Substitutions in a nanobody against the ClpS adapter protein

The target is ATP-dependent Clp protease adapter protein ClpS from Phycisphaerales, a member of a family that delivers proteins to a bacterial protease. The site considered here sets a mixed chemical problem. Leucines on its helices offer a greasy surface, but glutamate, lysine and glutamine side chains lie among them, and a nearby loop exposes backbone groups that need hydrogen-bonding partners. A binder must therefore bury hydrophobic surface while still satisfying polar groups. The structures and the binding outcomes below were all computed, not measured, and any of them may be mistaken.

Target sequence: MVTAAPRSKTDTRNRTKQPRLWHVILLDDDHHTYEYVIEMMMLVFAHSIERGFEIAETVDSEGRAICLTTHLELAELKREQMTSLGPDPRMEESAGPMTVLLEPADDGDDA

The binder is a nanobody, a single antibody domain that makes most of its contacts through three loops, CDR1, CDR2 and CDR3. Its residues are numbered sequentially along the chain.

Starting binder sequence: QVQLVESGGGLVQPGRSLRLSCAASGYTIKDSLMAWYRQAPGKQRELVASIYPSGYTKYADSVKGRFTISRDNGKNTVYLQMNSLKPEDTAVYYCNVVADDYWGQGTQVTVSS

Folding the sequences together gives this model.
């Protein structure tokens, strides 16, 4: 039986670490065109048209693509900026933005 | 080097208007998505308005019908016309180049009776 203090203040308080880097991930849907995705990559991320096309192809073929990997604060901002673009005006059934996920790039790494 | 300089903030009474300007140097804004954000003390920064290279605009629900974003590419400047100001509009307002993540230093807007 371990009778020593079960935790230090810092150990107990901070045992779960936040990831340092996060992926900003765009998910496929049936309500947005290739042109919409390419435009998003250029306007929100300064990706070239060629990289925007590659990302659109990845979203279409794999169902998702990483648009940027960065710190949480900027990743959250990019998700908000992406969703602010709203529906695709080229498609009548587009009612809102594409879905954007944030996923840890590393799993609570050590410092 | 790239600079975004906001101006036009100040202290005004509710119901009055202000016009903010964001002059860019070292960067040409005509092909960029430009945005105004604001941040009140103790709150997260929020999008207020954005303007596309095409001239298409979008607004936060809280400011629709009261605020108008515009740009003058000849002057390399983005504007935010803020009408019918409310105490809830009190914040530091920031100009932003979305793609390149450039930010101004902000201009304070205070709406107080």
């Amino acid at each position: 039986m371990v009778t020593a203090a079960p935790r230090s203040k810092t150990d107990t308080r901070n045992r779960t670490k936040q990831p340092r880097l996060w992926h900003v991930i765009l998910l496929d849907d049936d309500h947005h065109t290739y042109e919409y995705v390419i435009e998003m990559m250029m306007l929100v991320f300064a990706h070239s048209i060629e990289r925007g096309f590659e990302i659109a192809e990845t979203v279409d073929s794999e169902g998702r693509a990483i648009c940027l990997t960065t710190h949480l604060e900027l990743a959250e901002l990019k998700r908000e900026q992406m969703t602010s673009l709203g529906p695709d005006p080229r498609m009548e059934e587009s009612a809102g933005p594409m879905t954007v996920l944030l996923e840890p790039a590393d799993d609570g790494d050590d410092a | 080097q790239v600079q975004l300089v906001e101006s036009g903030g100040g202290l005004v009474q509710p119901g009055r208007s202000l016009r903010l300007s964001c002059a860019a140097s070292g960067y040409t804004i005509k092909d960029s998505l430009m945005a105004w954000y604001r941040q009140a003390p103790g709150k997260q920064r929020e999008l207020v308005a954005s303007i596309y290279p095409s001239g298409y605009t979008k607004y936060a629900d809280s400011v629709k019908g009261r605020f108008t974003i515009s740009r003058d590419n000849g002057k390399n400047t983005v504007y935010l016309q803020m009408n019918s100001l409310k105490p809830e509009d009190t914040a530091v307002y920031y100009c932003n180049v979305v793609a390149d993540d450039y930010w101004g230093q902000g201009t304070q807007v205070t709406v107080s009776s």

In the starting model, Leu33 of CDR1 and Tyr52 and Pro53 of CDR2 packed against target Leu43, with Tyr52 also reaching target Leu85. The Lys58 side chain, in CDR2, hydrogen-bonded to the backbone of target Ser84 and Leu85. In CDR3, Val98 packed on target Val44 and Gln81 and used its backbone to hydrogen-bond target Lys78, while Ala99 paired backbone to backbone with target Leu43 and packed on target Ala46. Framework Tyr37 packed on target Leu77 and hydrogen-bonded to target Gln81. Each design below was compared with the parent sequence, meaning the best binder found up to that point.

What the substitution asparagine 96 to serine produced, where the target is concerned, was much weaker predicted binding. The parent sequence was kept. Asn96 lies in CDR3 and made only slight contact with target Gln81. The serine variant gave no reliable model of the complex, so its new contacts cannot be read. Serine is polar but shorter and lacks the amide group, which may be why it was a poor replacement.

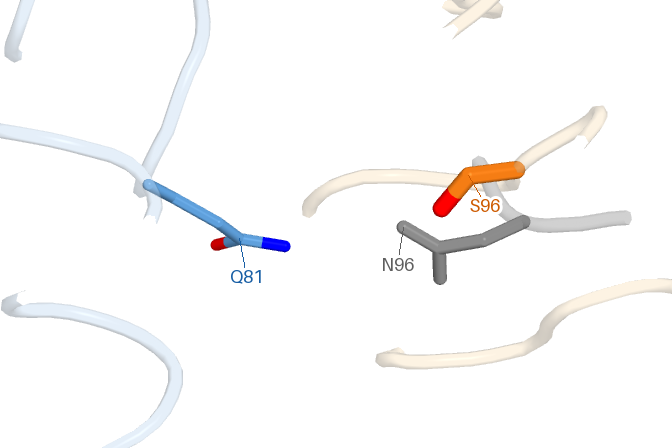
Asparagine 96 to serine, with the old side chain in gray, the new one in orange and target Gln81 in blue. Throughout, dashed lines are the polar contacts of just the one model drawn; the discussion ignores those that don't recur across predictions.

Consider leucine 33 to isoleucine, in CDR1. Relative to the parent sequence, the predicted affinity for the target was greatly lowered, and the substitution was dropped. Leu33 packed on target Leu43; with isoleucine, the complex could not be modelled with confidence. The two side chains are equally greasy and equal in atom count, so the difference presumably lies in shape, isoleucine being branched closer to the backbone.

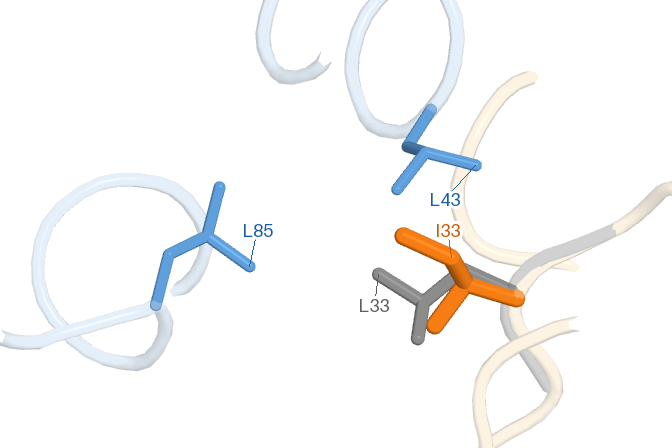
Leucine 33 to isoleucine, laid onto the earlier design's pose, with target Leu43 and Leu85.

Predicted affinity for the leucine 33 to valine variant went down, again by a large margin, and the parent sequence stood. Valine would have had to replace the same packing on target Leu43, but here too the model was unreliable. Valine is smaller than leucine and shares isoleucine's branching near the backbone, so a poorer fit is a reasonable inference.

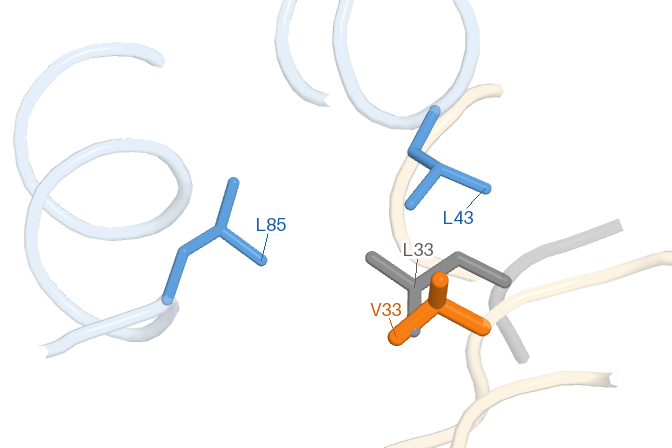
Leucine 33 to valine, with target Leu43 and Leu85.

Now a CDR3 change, asparagine 96 to methionine in the binder: this was predicted to weaken binding to the target greatly, and it was not kept. The position faces target Gln81, a polar residue. No dependable pose emerged for the variant. Methionine is long and largely nonpolar, and so cannot offer the polar amide of asparagine. Taken with the serine result, this suggests that both the size and the polarity of asparagine matter here.

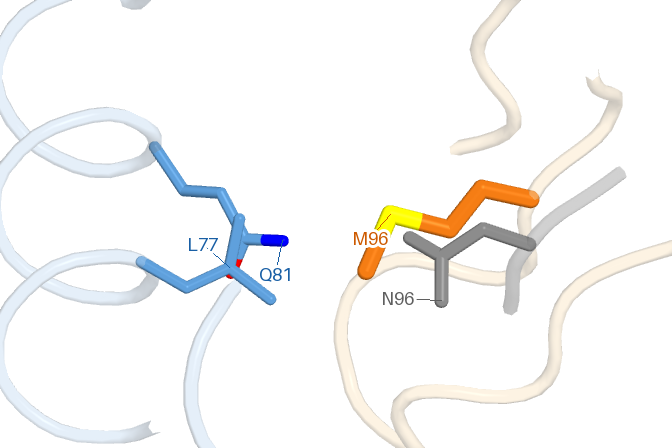
Asparagine 96 to methionine, with target Leu77 and Gln81.

For lysine 58 to arginine, in CDR2, the predicted outcome was a gain of affinity, and arginine became part of the parent sequence. The lysine side chain had hydrogen-bonded to the backbone of target Ser84 and Leu85 and packed on Leu85. Arginine kept the packing and the bond to Ser84, but the bond to the Leu85 backbone was no longer seen. Positive charge was preserved, yet the listed contacts do not by themselves explain the gain.

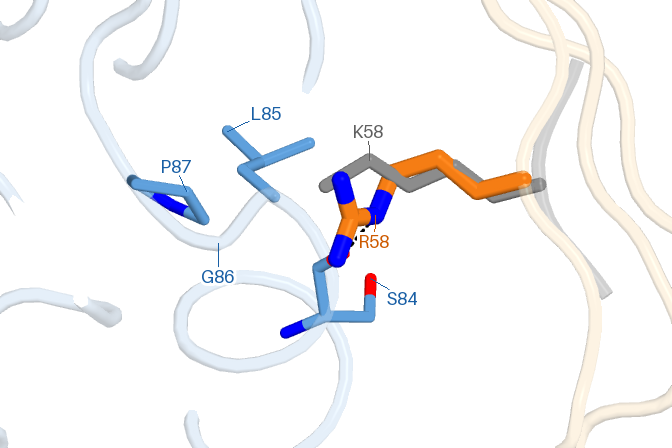
Lysine 58 to arginine, with target Ser84, Leu85, Gly86 and Pro87.

Should tyrosine 52 be changed to proline, recognition of the target was predicted to deteriorate; the parent sequence was retained. Tyr52, in CDR2, packed on target Leu43 and Leu85. Proline made only marginal contact with Leu43 and none with Leu85. The likely reason is the loss of a large aromatic side chain that covered both leucines.

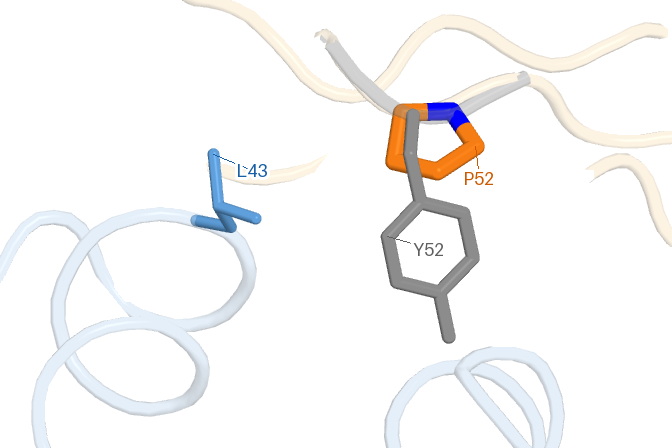
Tyrosine 52 to proline, with the old binder laid onto the new pose and target Leu43 drawn.

What threonine 57 to alanine produced, where the target is concerned, was tighter predicted binding, and alanine was carried forward. Residue 57 adjoins Arg58 in CDR2, but neither threonine nor alanine held any steady contact with the target. The interface contacts therefore offer no explanation, and the gain is best treated as an unexplained prediction.

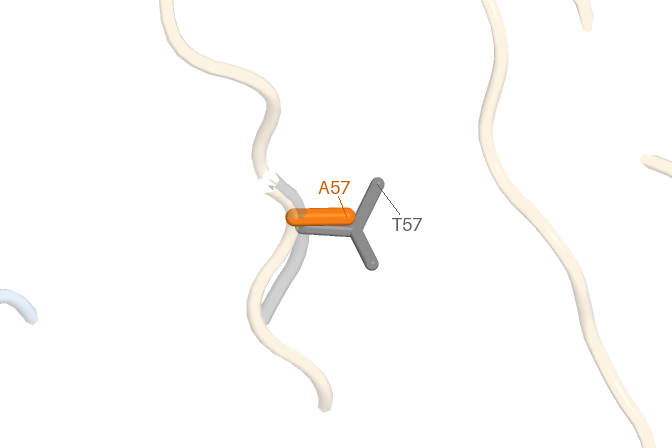
Threonine 57 to alanine, a position with no target residue close enough to be drawn.

Consider four substitutions made together: tyrosine 52 to glutamine, proline 53 to leucine, valine 98 to tyrosine and alanine 99 to valine. Relative to the parent sequence, predicted affinity was greatly lowered, and all four were discarded. In the parent, Tyr52 packed on target Glu39, Leu43 and Leu85, and Pro53 on Leu43. Val98 covered target Val44 and Gln81 and Ala99 covered Ala46, with both also bonding through their backbones. None of these contacts could be confirmed in the variant, whose pose was uncertain. Four changes at contacting positions may simply have disturbed too much at once; the loss cannot be assigned to any one of them.

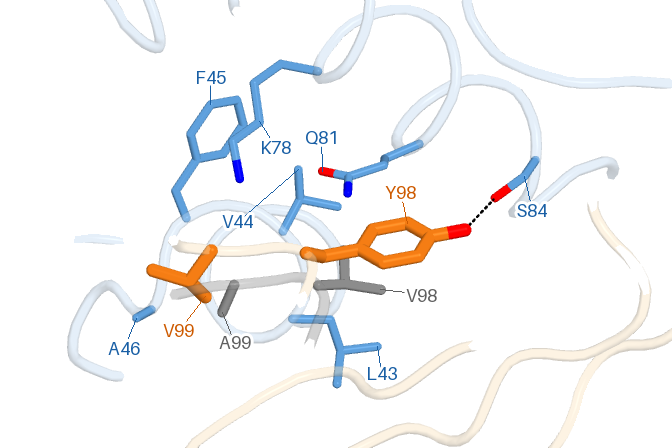
Valine 98 to tyrosine and alanine 99 to valine, with target residues Leu43 to Ala46, Lys78, Gln81 and Ser84.

Predicted affinity for the variant combining threonine 28 to isoleucine, serine 32 to aspartate, methionine 34 to isoleucine and aspartate 100 to lysine went up, and all four entered the parent sequence. The first three positions lie in CDR1 and had no steady target contact before or after. Residue 100, in CDR3, brushed target Ala46 both as aspartate and as lysine, although its charge was reversed. The contacts do not account for the gain, nor do they show which substitution mattered.

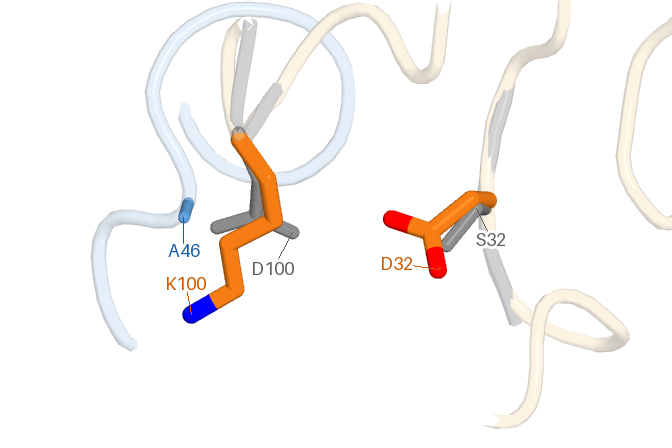
Aspartate 100 to lysine and serine 32 to aspartate, with target Ala46.

Next, in CDR2, tyrosine 52 to phenylalanine in the binder: this was predicted to leave binding to the target about as it was, and tyrosine was retained. Phenylalanine still packed on target Leu43 and Leu85, though Leu33 lost its packing on Leu43 in this model. The two side chains differ only by a hydroxyl group, so the aromatic ring probably does most of the work at this position.

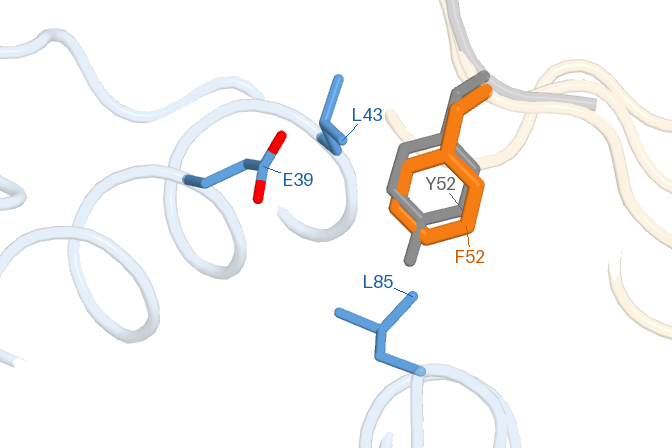
Tyrosine 52 to phenylalanine, with target Glu39, Leu43 and Leu85.

For alanine 99 to leucine, in CDR3, the predicted outcome was a large loss of affinity, and the parent sequence was kept. Ala99 packed on target Ala46 and paired backbone to backbone with target Leu43. The leucine variant had no trustworthy pose in which to look for either contact. Leucine is much bulkier than alanine, and there may be no room for it so close to the target.

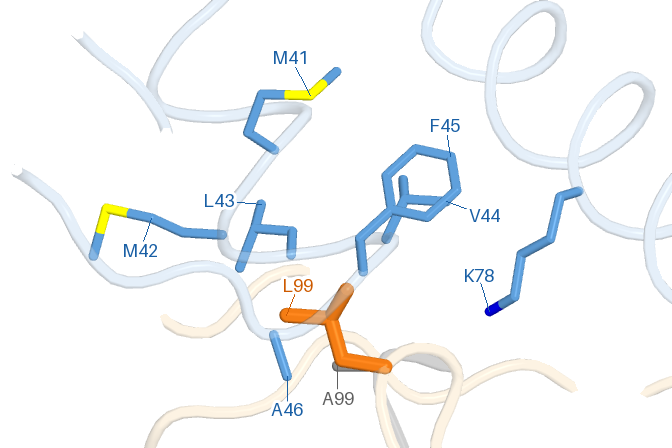
Alanine 99 to leucine, laid onto the earlier design's pose, with target residues Met41 to Ala46 and Lys78.

Should leucine 33 be changed to phenylalanine, tyrosine 52 to isoleucine, alanine 99 to serine and aspartate 101 to threonine, all together, recognition of the target was predicted to deteriorate severely. None was kept. Phe33 touched more of the target than leucine had, packing on Leu43, Val44, Gln81 and Leu85, and Arg58 gained packing on Ser84. Ile52 kept Leu43 but lost Leu85. Ser99 preserved alanine's contacts, and residue 101 shifted from grazing target Leu74 and Leu77 to grazing Lys78. More contact evidently did not mean better predicted binding, and the loss cannot be pinned on one substitution.

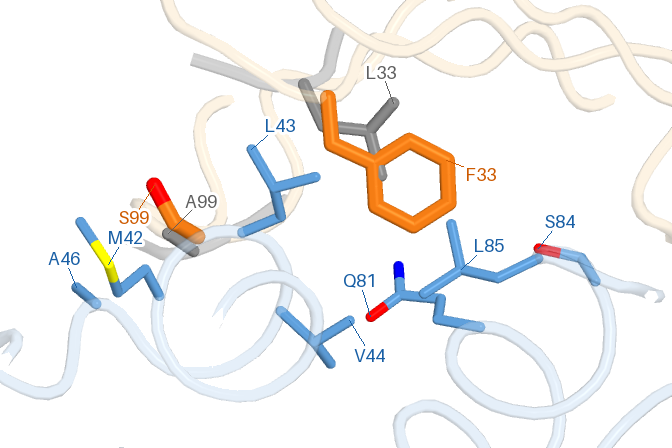
Alanine 99 to serine and leucine 33 to phenylalanine, with target Met42, Leu43, Val44, Ala46, Gln81, Ser84 and Leu85.

What aspartate 31 to serine produced, where the target is concerned, was weaker predicted binding, so aspartate stayed. This CDR1 residue only grazed target Leu43, and serine did the same. The substitution removes a negative charge, which may matter, but the contacts do not explain the loss.

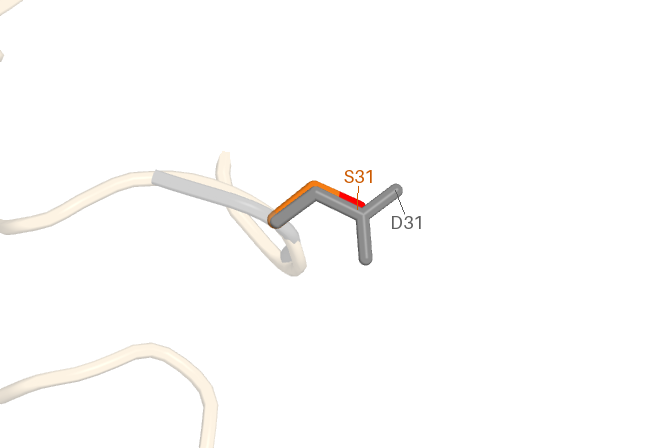
Aspartate 31 to serine, a position with no target residue close enough to be drawn.

Consider tyrosine 52 to valine, arginine 58 to threonine, alanine 99 to threonine and lysine 100 to tyrosine, made together. Relative to the parent sequence, predicted affinity was greatly lowered, and the set was rejected. Val52 kept target Leu85 but lost Leu43. Thr58 still hydrogen-bonded to the Ser84 backbone, but packed on Ser84 instead of Leu85. Thr99 added a side-chain bond to the Leu43 backbone, and Tyr100 packed on Ala46. Binder Leu33 and Leu47 also gained packing, on target Leu85 and Glu80. Against this, Asn96 lost a hydrogen bond to target Gln81, and Val98 lost its packing on Val44 and its backbone bond to Lys78. Those losses in CDR3 may have outweighed the gains, though no single substitution can be blamed.

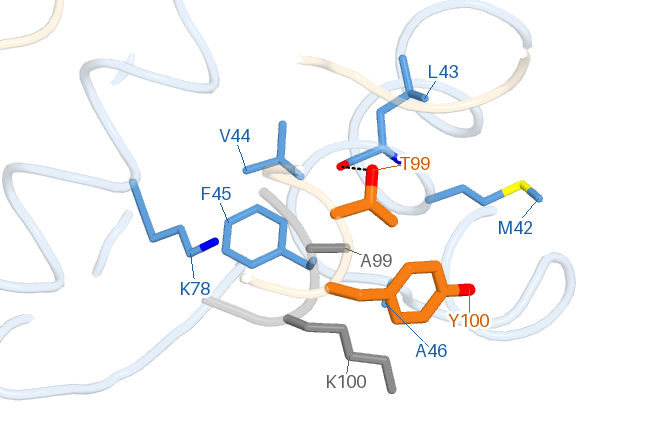
Alanine 99 to threonine and lysine 100 to tyrosine, with target residues Met42 to Ala46 and Lys78.

Predicted affinity for the tyrosine 52 to leucine variant went down sharply, and tyrosine was kept. Leucine only grazed target Leu43 and Leu85, where tyrosine had packed firmly on both. Ala99 gained packing on Leu43, without rescuing the design. Leucine is greasy but has no aromatic ring, which suggests that hydrophobicity alone is not enough here.

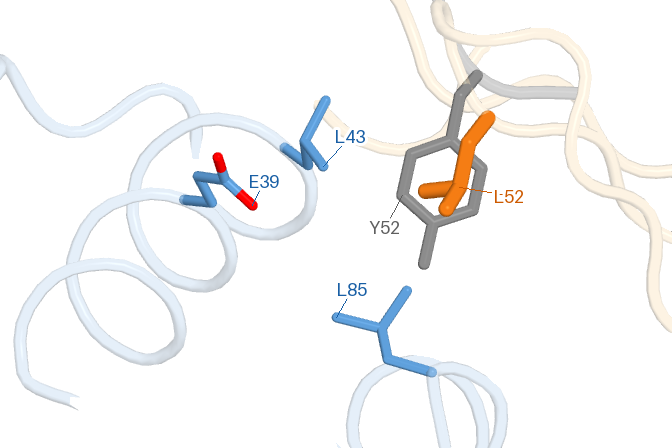
Tyrosine 52 to leucine, with target Glu39, Leu43 and Leu85.

Last, a set spanning all three loops, leucine 33 to valine, tyrosine 52 to arginine, proline 53 to phenylalanine and valine 98 to histidine in the binder: this was predicted to weaken binding to the target greatly, and the parent sequence was left unchanged. The affected residues had packed on target Leu43, Leu85, Val44 and Gln81, and no credible pose showed what replaced them. Valine 33 had already done badly alone, in an earlier parent, so it may have contributed; the shares of the other three are unknown.

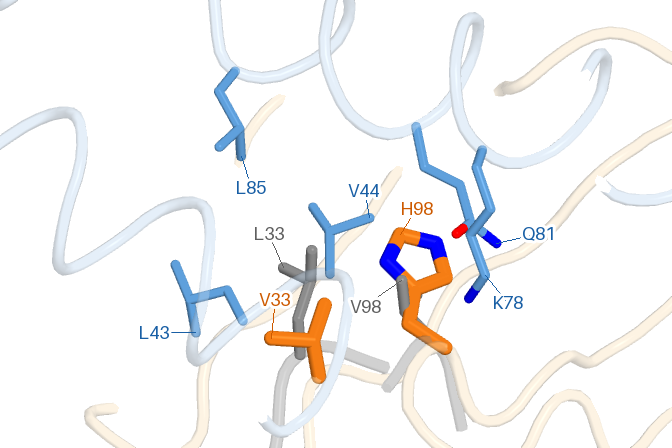
Valine 98 to histidine and leucine 33 to valine, with target Leu43, Val44, Lys78, Gln81 and Leu85.

The best design overall thus carries arginine 58, alanine 57, isoleucine 28, aspartate 32, isoleucine 34 and lysine 100. Its predicted binding was far better than that of the starting binder, and its interface was modelled with confidence.

Final binder sequence: QVQLVESGGGLVQPGRSLRLSCAASGYIIKDDLIAWYRQAPGKQRELVASIYPSGYARYADSVKGRFTISRDNGKNTVYLQMNSLKPEDTAVYYCNVVAKDYWGQGTQVTVSS

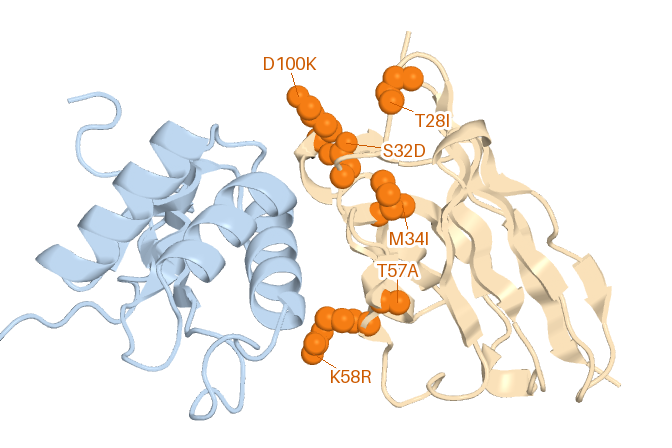
The whole final complex, with the target in pale blue, the binder in pale orange and the side chains that differ from the start as orange spheres.

What this target wants from a binder, so far as the predictions go, is a closely fitted greasy patch framed by a few polar contacts. At position 33 they favor leucine, against target Leu43; isoleucine and valine each did badly alone, and phenylalanine was tried only within a losing set. At position 52 they favor an aromatic ring over target Leu43 and Leu85, with tyrosine and phenylalanine about equal and proline and leucine worse. Position 58 favors a long, positively charged side chain, arginine over lysine, near the backbone of target Ser84. Position 96 favors asparagine, facing target Gln81. Position 99 favors alanine beside target Ala46; leucine was costly alone, while serine, threonine and valine failed only in company. Aspartate is preferred at 31, for reasons the contacts do not show.

Pro53 and Val98 also carry contacts, but they were changed only within losing sets, so their own needs remain open, and Tyr37 was never varied. The gains from alanine 57 and from the four substitutions made together show that predicted affinity can rise without new contacts. The predictions advise against reshaping Leu33, replacing the ring at 52 with an aliphatic side chain, adding leucine-sized bulk at 99, or judging a design by its number of contacts alone.